Shikimate kinase, a bacterial enzyme, poses a problem of mixed chemistry at this site. Its helices display aliphatic and aromatic side chains beside polar and charged ones, so a binder must cover greasy surface without stranding groups that need water or a hydrogen-bond partner.

Target sequence: MKRDKISVVGFMGSGKTTIGLLLANFLNYFFYDLDEYIEKKEGKSIKDIFADYGEEHFRNLESFYLKELIEKHNKIVISTGGGIIKREINRKLLKEKTFVVFLDGSFEVFMNRLEGTEEKDKRPLMSLGKDELYNLWISRKPLYEEVATLKINVDSKTPYQIVREILDFYGKM

Starting minibinder, 75 residues: QKKSKFDIIKYILYLLDRNLIDEALAFLRSHDPEFYDRFRSFFSKHPSFGFHGDDDDDDDDDRDEFERLRRRLRR

Here is the predicted structure of the unmutated complex.
């Protein structure tokens, strides 16, 4: 049975928003970036939410708004934050209610994609050293795999190639 | 043979990946004008579309294809 709610998960640097926007445009689905959705609804940046209220509060908001999007809409693509899979309730919701695309790749490719941009300096988790980011990537990878309907390796692929692979699988269901 | 919606989409993606932008636009316009309009609108709204997690500074083929497409859609 084809699910008409698609979620895109993966570590920072994996291309979740890019791939999600392309998928939504080609499918004529609505697109939501969950982090942007949270910021819009709360009237604060994620950085400020962390600073003012802490990570646990942000994770409460993240779970709440993920559930809201999934329950209130059809024919949507949701790009998620890298930490969406930390909570079991989110993993269950993603796995049971959406077609989950996991954008997998090597840690080095992800770090290179982020290197040298001003976005690197503005992201809360980029204050971590590379060793800490590697440990984070390692700890999260099995959780992305747990929820994935489809795992796509993004190394050495263009966004068009990745979207074509996703749609080939998705269209055959 | 009449192509399914997904066959049309995959062919468009194949053409775009090969930088055959005019061919992709012409094919889409003739087979699905509504999608053609949406596709043009999408790329007009994302002129410096940075693929999150992509290396946009290296003049990657994907970024160049989006910019070329946008220029053509403005004509």
């Amino acid at each position: 049975m084809k699910r008409d709610k698609i979620s895109v998960v993966g570590f920072m640097g994996s291309g979740k928003t890019t791939i999600g926007l392309l998928l939504a445009n080609f499918l004529n689905y609505f697109f939501y970036d969950l982090d942007e959705y949270i910021e819009k609804k709360e009237g604060k940046s994620i950085k400020d939410i962390f600073a003012d209220y802490g990570e646990e509060h942000f994770r409460n908001l993240e779970s709440f708004y993920l559930k809201e999007l999934i329950e209130k809409h059809n024919k949507i693509v949701i790009s998620t934050g890298g930490g969406i899979i930390k909570r079991e309730i989110n993993r269950k919701l993603l796995k049971e209610k959406t077609f989950v695309v996991f954008l997998d790749g090597s840690f080095e490719v992800f770090m290179n994609r982020l290197e040298g941009t001003e976005e690197k300096d503005k992201r809360p988790l980029m204050s971590l050293g590379k060793d800490e980011l590697y440990n984070l990537w390692i700890s999260r990878k099995p959780l992305y795999e747990e929820v994935a309907t489809l795992k796509i390796n993004v190394d050495s692929k263009t966004p068009y190639q990745i979207v074509r692979e996703i749609l080939d699988f998705y269209g055959k269901m | 043979q009449k192509k399914s919606k997904f066959d049309i989409i995959k062919y468009i993606l194949y053409l775009l990946d090969r930088n055959l932008i005019d061919e992709a636009l012409a094919f889409l316009r003739s087979h699905d004008p509504e999608f053609y309009d949406r596709f043009r609108s999408f790329f007009s709204k994302h002129p410096s579309f940075g693929f999150h997690g992509d290396d946009d500074d290296d003049d990657d083929d994907d970024r160049d294809e989006f910019e070329r497409l946008r220029r053509r859609l403005r004509r």

The binder meets the target mainly through helix 1, helix 3 and a loop. None of these binders has been made or assayed, so all structures and binding effects are predictions. Each mutant is built on, and compared with, the best design so far, called the working design.

## Mutant 1: L16K/E65D

What is the binding consequence of L16K/E65D?

Result: Predicted binding is greatly reduced. Binder L16, in helix 1, rests against target Y160, while binder E65, in helix 4, has no stable contact. The mutant cannot be placed reliably on the target. Putting a charge at a hydrophobic contact is the likelier cause, but the mutations are not tested separately. Neither is kept.

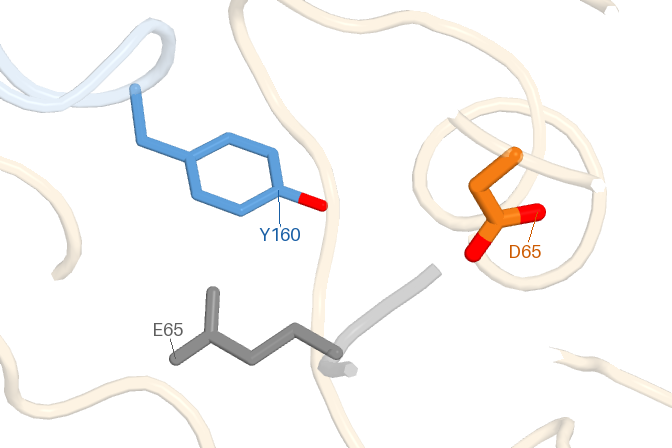
E65D overlaid on the earlier pose, with the old side chain in gray, the new one in orange and target Y160 in blue. Dashes in these pictures mark polar contacts in a single prediction; a bond that most other predictions lack is treated as absent in the text.

## Mutant 2: K10L

Is binding to the target enhanced by K10L?

Result: Yes, it is predicted to be enhanced. In helix 1, binder K10 lies against target R164 and forms a salt bridge with D168. Leucine gives up the bridge, still touches both residues and also reaches target L167. The added nonpolar contact may outweigh the lost charge pair. Binder D17 stops touching target Y160. K10L enters the working design.

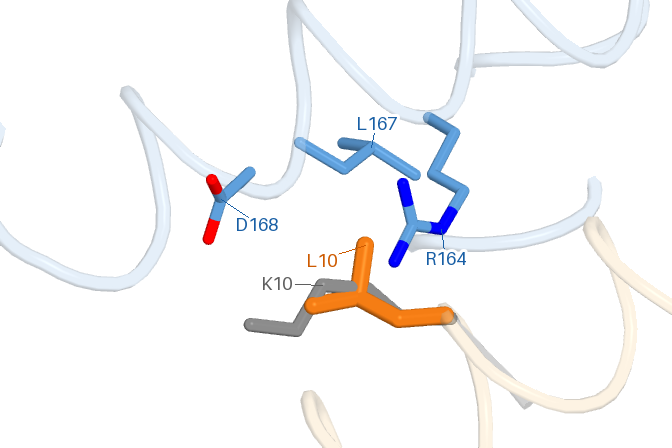
K10L with target R164, L167 and D168.

## Mutant 3: F6I/D57E

Does F6I/D57E compromise recognition of the target?

Result: Yes, modelled recognition is compromised. Binder F6, in helix 1, covers target L27, Y170 and G171, whereas isoleucine reaches only L167 and G171. Binder loop residue D57 hydrogen-bonds to the backbone of target G15, a contact that glutamate loses. The pose shifts, bringing binder H46 onto target L21. Either the missing ring or the missing bond could be responsible, and both mutations are dropped.

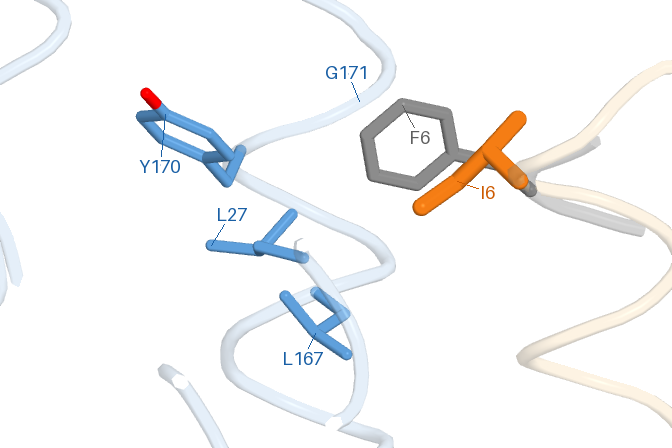
F6I with target L27, L167, Y170 and G171.

## Mutant 4: H52G

How does H52G compare with the working design?

Result: It probably matches it in predicted binding. Neither histidine nor glycine at this binder loop position holds a lasting contact, which fits the neutral outcome, although the binder moves and its F43 meets target Y160. H52 stays.

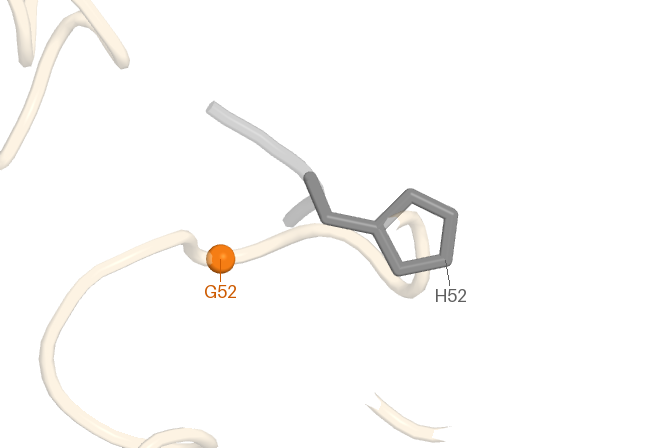
H52G with the old binder overlaid on the new pose and no target residue near enough to draw.

## Mutant 5: L10S

Does L10S hurt binding?

Result: No, it is predicted to help greatly. Binder L10 leans on target R164, L167 and D168. In a shifted pose, serine hydrogen-bonds to R164 and D168 through its hydroxyl, and to R164 through its backbone. A small polar residue appears to suit this charged pair better than either leucine or the long original lysine. L10S is carried forward.

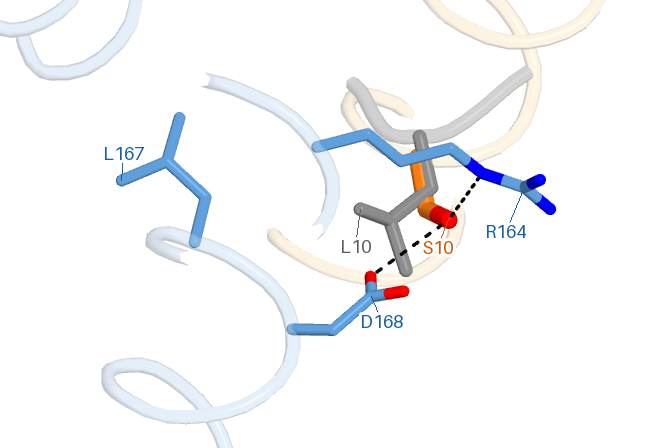
L10S with target R164, L167 and D168.

## Mutant 6: F49I/D59V

What does F49I/D59V mean for binding to the target?

Result: Predicted binding is essentially unaltered. At binder loop position 49, isoleucine touches target T18, L21 and L22 just as phenylalanine does, suggesting that this patch does not require a ring. Binder position 59, also in a loop, has no regular partner before or after. Neither mutation is adopted.

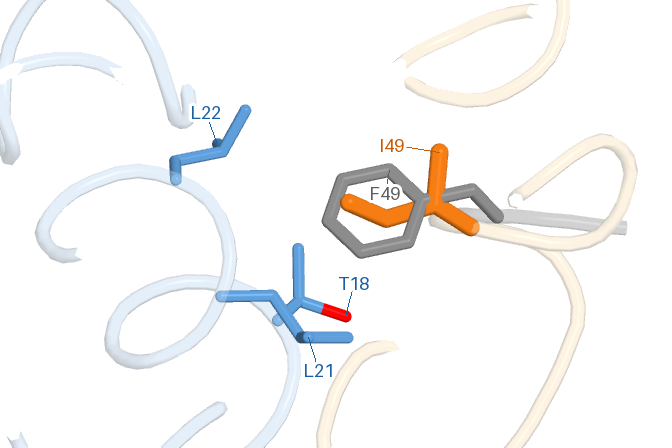
F49I with target T18, L21 and L22.

## Mutant 7: F39L/D57S

Does F39L/D57S enhance binding?

Result: Yes, computed binding is enhanced. Binder position 39, in helix 3, contacts target F26 with either side chain. Loop position 57 has no stable contact in the working design, and serine adds none.

As the pose adjusts, the backbone of binder R38 gains a hydrogen bond to target N25, and binder F42 gains contact with target L22. R38 loses its bond to target N28, while binder F43 and F66 leave target L22. The smaller leucine may let helix 3 settle better, but neither mutation can be credited alone. Both are carried forward.

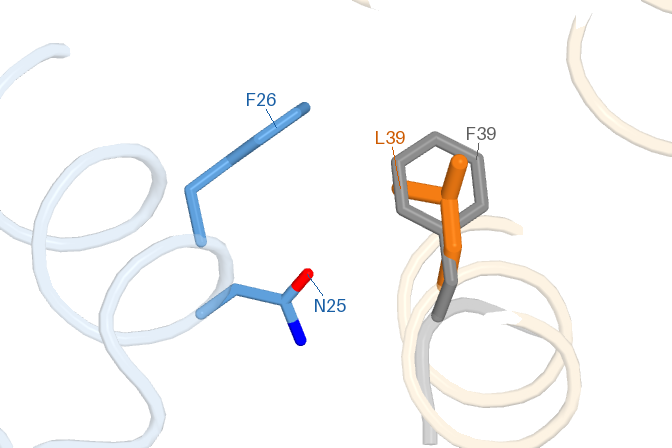
F39L with target N25 and F26.

## Mutant 8: S10Y

Is recognition of the target compromised by S10Y?

Result: Yes, recognition is predicted to suffer. Tyrosine lies against target R164 and D168 but makes none of serine's hydrogen bonds, so a hydroxyl on a bulky ring seems a poor substitute. Helix 1 also shifts: binder F6, I9 and Y14 lose target Y170, L167 and R164, respectively, although binder L16 gains target F26. S10 stays.

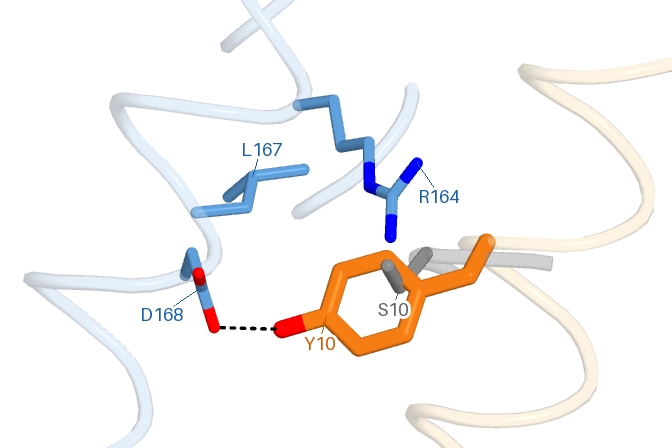
S10Y with target R164, L167 and D168.

## Mutant 9: S10L/R75Q

How does S10L/R75Q fare against the working design?

Result: It probably underperforms it in modelled binding. Leucine again touches target R164, L167 and D168 without serine's hydrogen bonds, and in the altered pose binder D17 loses its bond to target Q161. The binder's last residue has no lasting contact as arginine or glutamine. Position 10 is the likely cause, since mutant 5 isolates the reverse change. Neither mutation is kept.

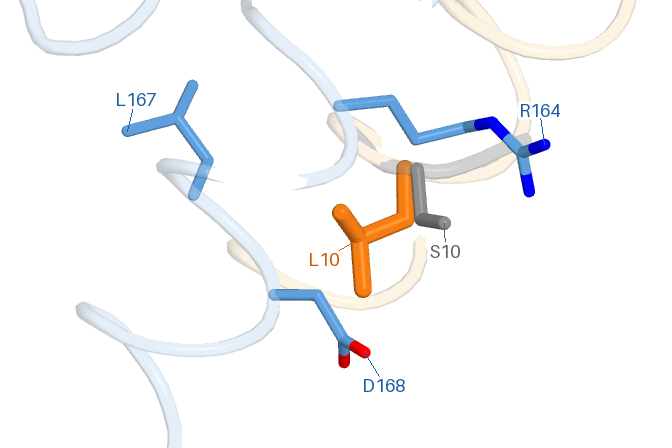
S10L with target R164, L167 and D168.

## Mutant 10: F42Y

Does F42Y hurt binding?

Result: Yes, it hurts predicted binding severely. Binder F42, in helix 3, sits against target L21, L22 and N25, and tyrosine retains only N25. The binder shifts, and its R38 backbone loses the bond to target N25. The added hydroxyl is plausibly unwelcome beside two leucine side chains that cannot hydrogen-bond with it. F42 stays.

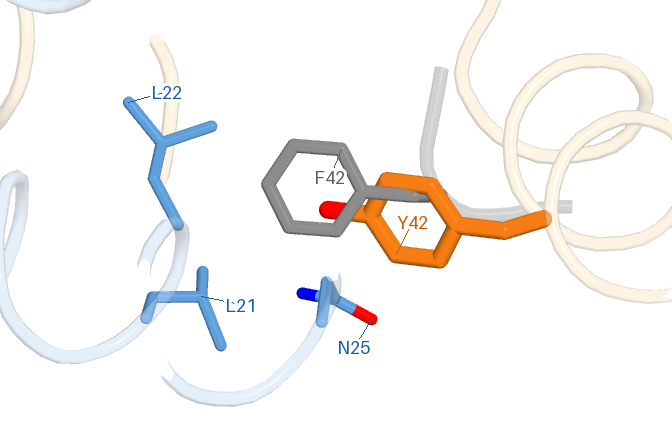
F42Y with target L21, L22 and N25.

## Mutant 11: D17A

What is the consequence of D17A for binding?

Result: Computed binding is sharply reduced. Binder D17, in helix 1, hydrogen-bonds to target T158 and Q161, whereas alanine merely grazes these residues and Y160. Binder I12 also loses target F26, and the backbone bond from binder R38 to target N25 disappears. The carboxylate seems to hold the wider pose in register by accepting hydrogen bonds. D17 is retained.

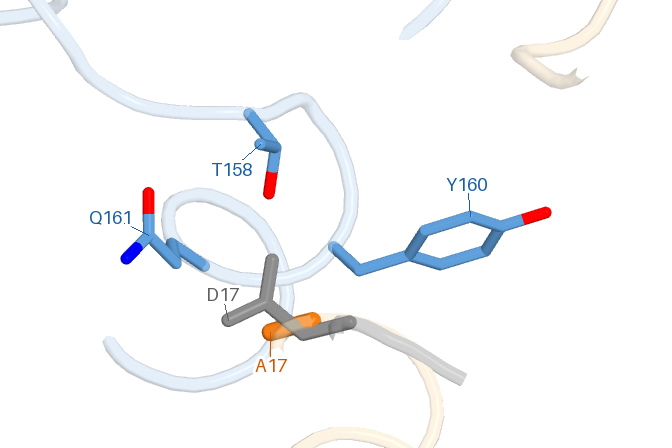
D17A with target T158, Y160 and Q161.

## Mutant 12: K5D

Is binding enhanced by K5D?

Result: No, it is predicted to be essentially unaltered. Binder K5, in helix 1, only brushes target L27, and aspartate makes no stable contact. Reversing the charge apparently matters little at the fringe of the interface. The working design keeps K5.

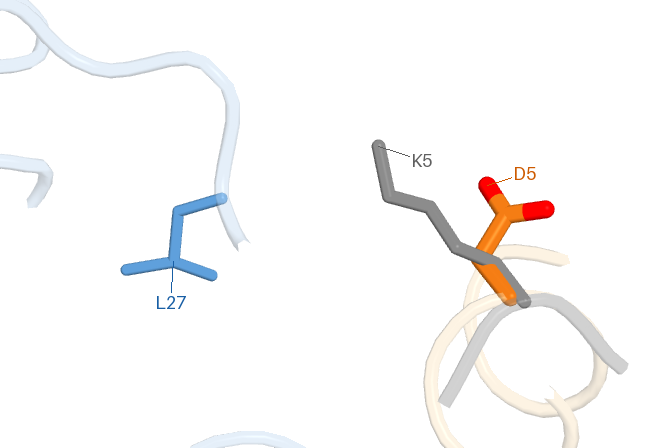
K5D with target L27.

## Mutant 13: Y14V

Does Y14V compromise recognition of the target?

Result: No, modelled recognition is about the same. Both side chains touch target R164 from helix 1, so the ring appears dispensable. With a change in pose, binder L16 gains target F26 and binder S10 loses its backbone bond to target R164. The mutation is not carried forward.

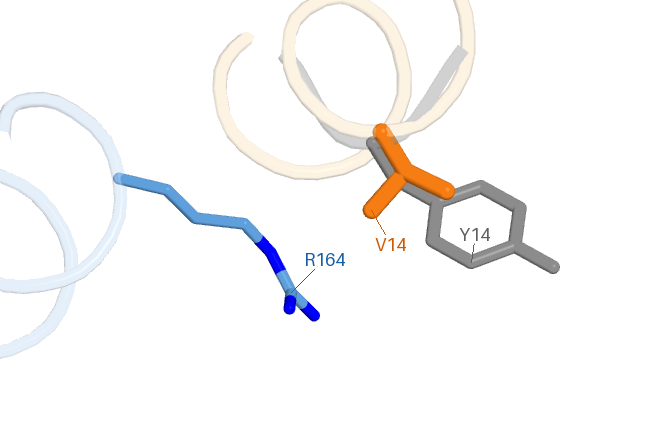
Y14V with target R164.

## Mutant 14: R38T

How does R38T perform relative to the working design?

Result: It is expected to bind far less well. From helix 3, binder R38 hydrogen-bonds to the backbones of target N25 and F26, bonds to N25 through its own backbone, and rests on N28. Threonine only skims N28, presumably being too short to reach the backbone carbonyls.

In the shifted pose, binder I9 and H46 lose target L167 and L21, respectively, and binder D61 approaches the like-charged target D35. New contacts from binder L16 and F43 to target F26 evidently do not compensate. R38 stays.

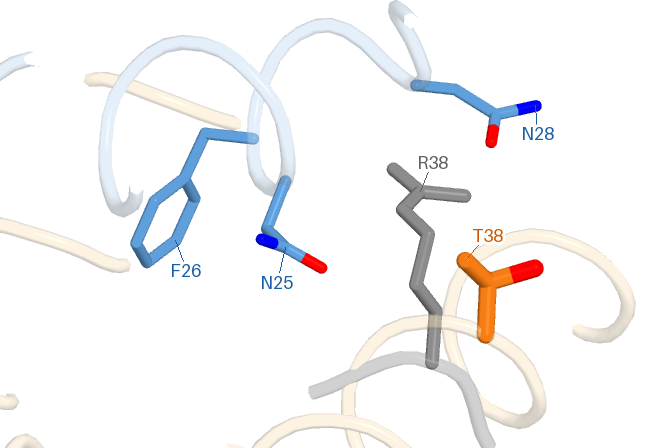
R38T with target N25, F26 and N28.

## Mutant 15: L13M

Is binding hurt by L13M?

Result: Yes, predicted binding is badly hurt. Binder L13, in helix 1, nestles among target F26, Y160, V163 and R164, and methionine touches the same residues. The pose shifts and binder S10 loses its backbone bond to target R164, but Y14V loses that bond without penalty. The contacts therefore do not explain the drop, though leucine's branched shape may fit better. L13 stays.

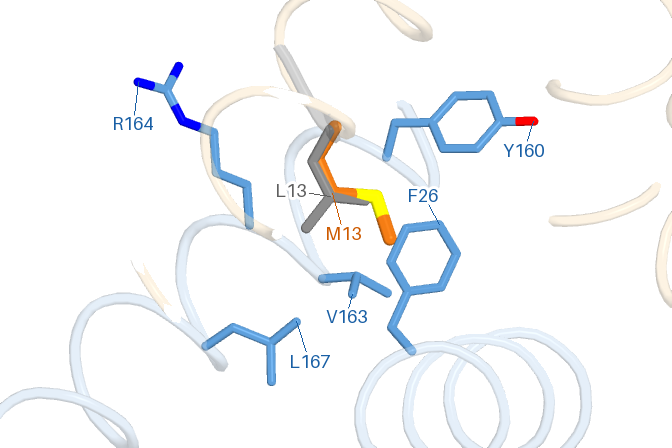
L13M with target F26, Y160, V163, R164 and L167.

## Mutant 16: I9Q

What effect does I9Q have on binding?

Result: Binding is predicted to fall steeply. Binder I9, in helix 1, bridges target F26 and L167, and with glutamine no dependable bound arrangement emerges. A polar amide is probably costly to bury between these hydrophobic side chains. I9 is retained.

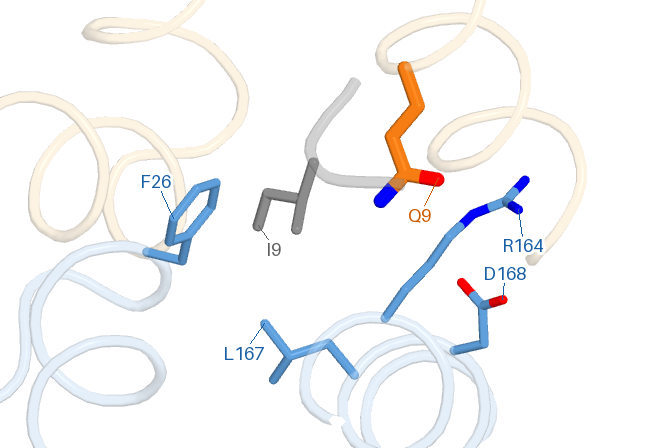
I9Q overlaid on the earlier pose, with target F26, R164, L167 and D168.

## The overall best design

The best design is mutant 7, which differs from the start by K10S/F39L/D57S. It is predicted to bind far better than the starting design, and its interface is modelled with confidence.

Final sequence: QKKSKFDIISYILYLLDRNLIDEALAFLRSHDPEFYDRLRSFFSKHPSFGFHGDDDSDDDDDRDEFERLRRRLRR

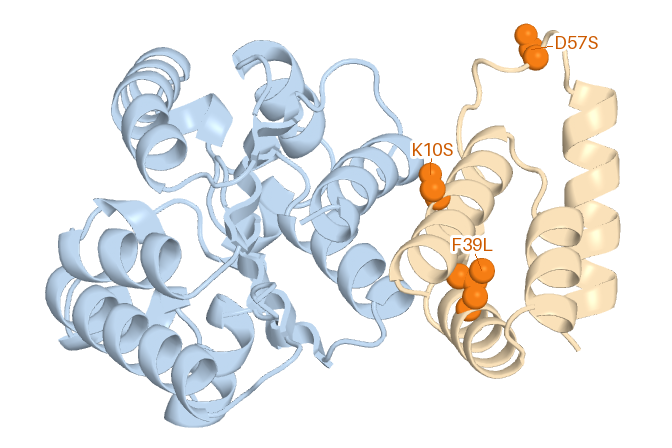
The final complex, with the target in pale blue, the binder in pale orange and side chains that differ from the start as orange spheres.

## What this target wants

The predictions favor a hydrophobic core around target F26, formed by binder I9, I12, L13, F35 and L39. Beside it, binder F6 covers target L27 and Y170, binder L16 meets target Y160, and binder F42 covers target L21 and L22.

They also favor well-placed hydrogen bonds around that core: a small serine at binder position 10 for target R164 and D168, aspartate at 17 for target T158 and Q161, and a long arginine at 38 for the target backbone at N25 and F26. Binder positions 5, 14, 49, 52 and 59 tolerate the mutations tried.

The predictions argue against added polarity at binder positions 9 and 42, bulk at 10, methionine at 13, and shortened side chains that abandon the hydrogen bonds at 17 and 38. Lysine at 16 and isoleucine at 6 are also suspect, although each is seen only alongside a second mutation.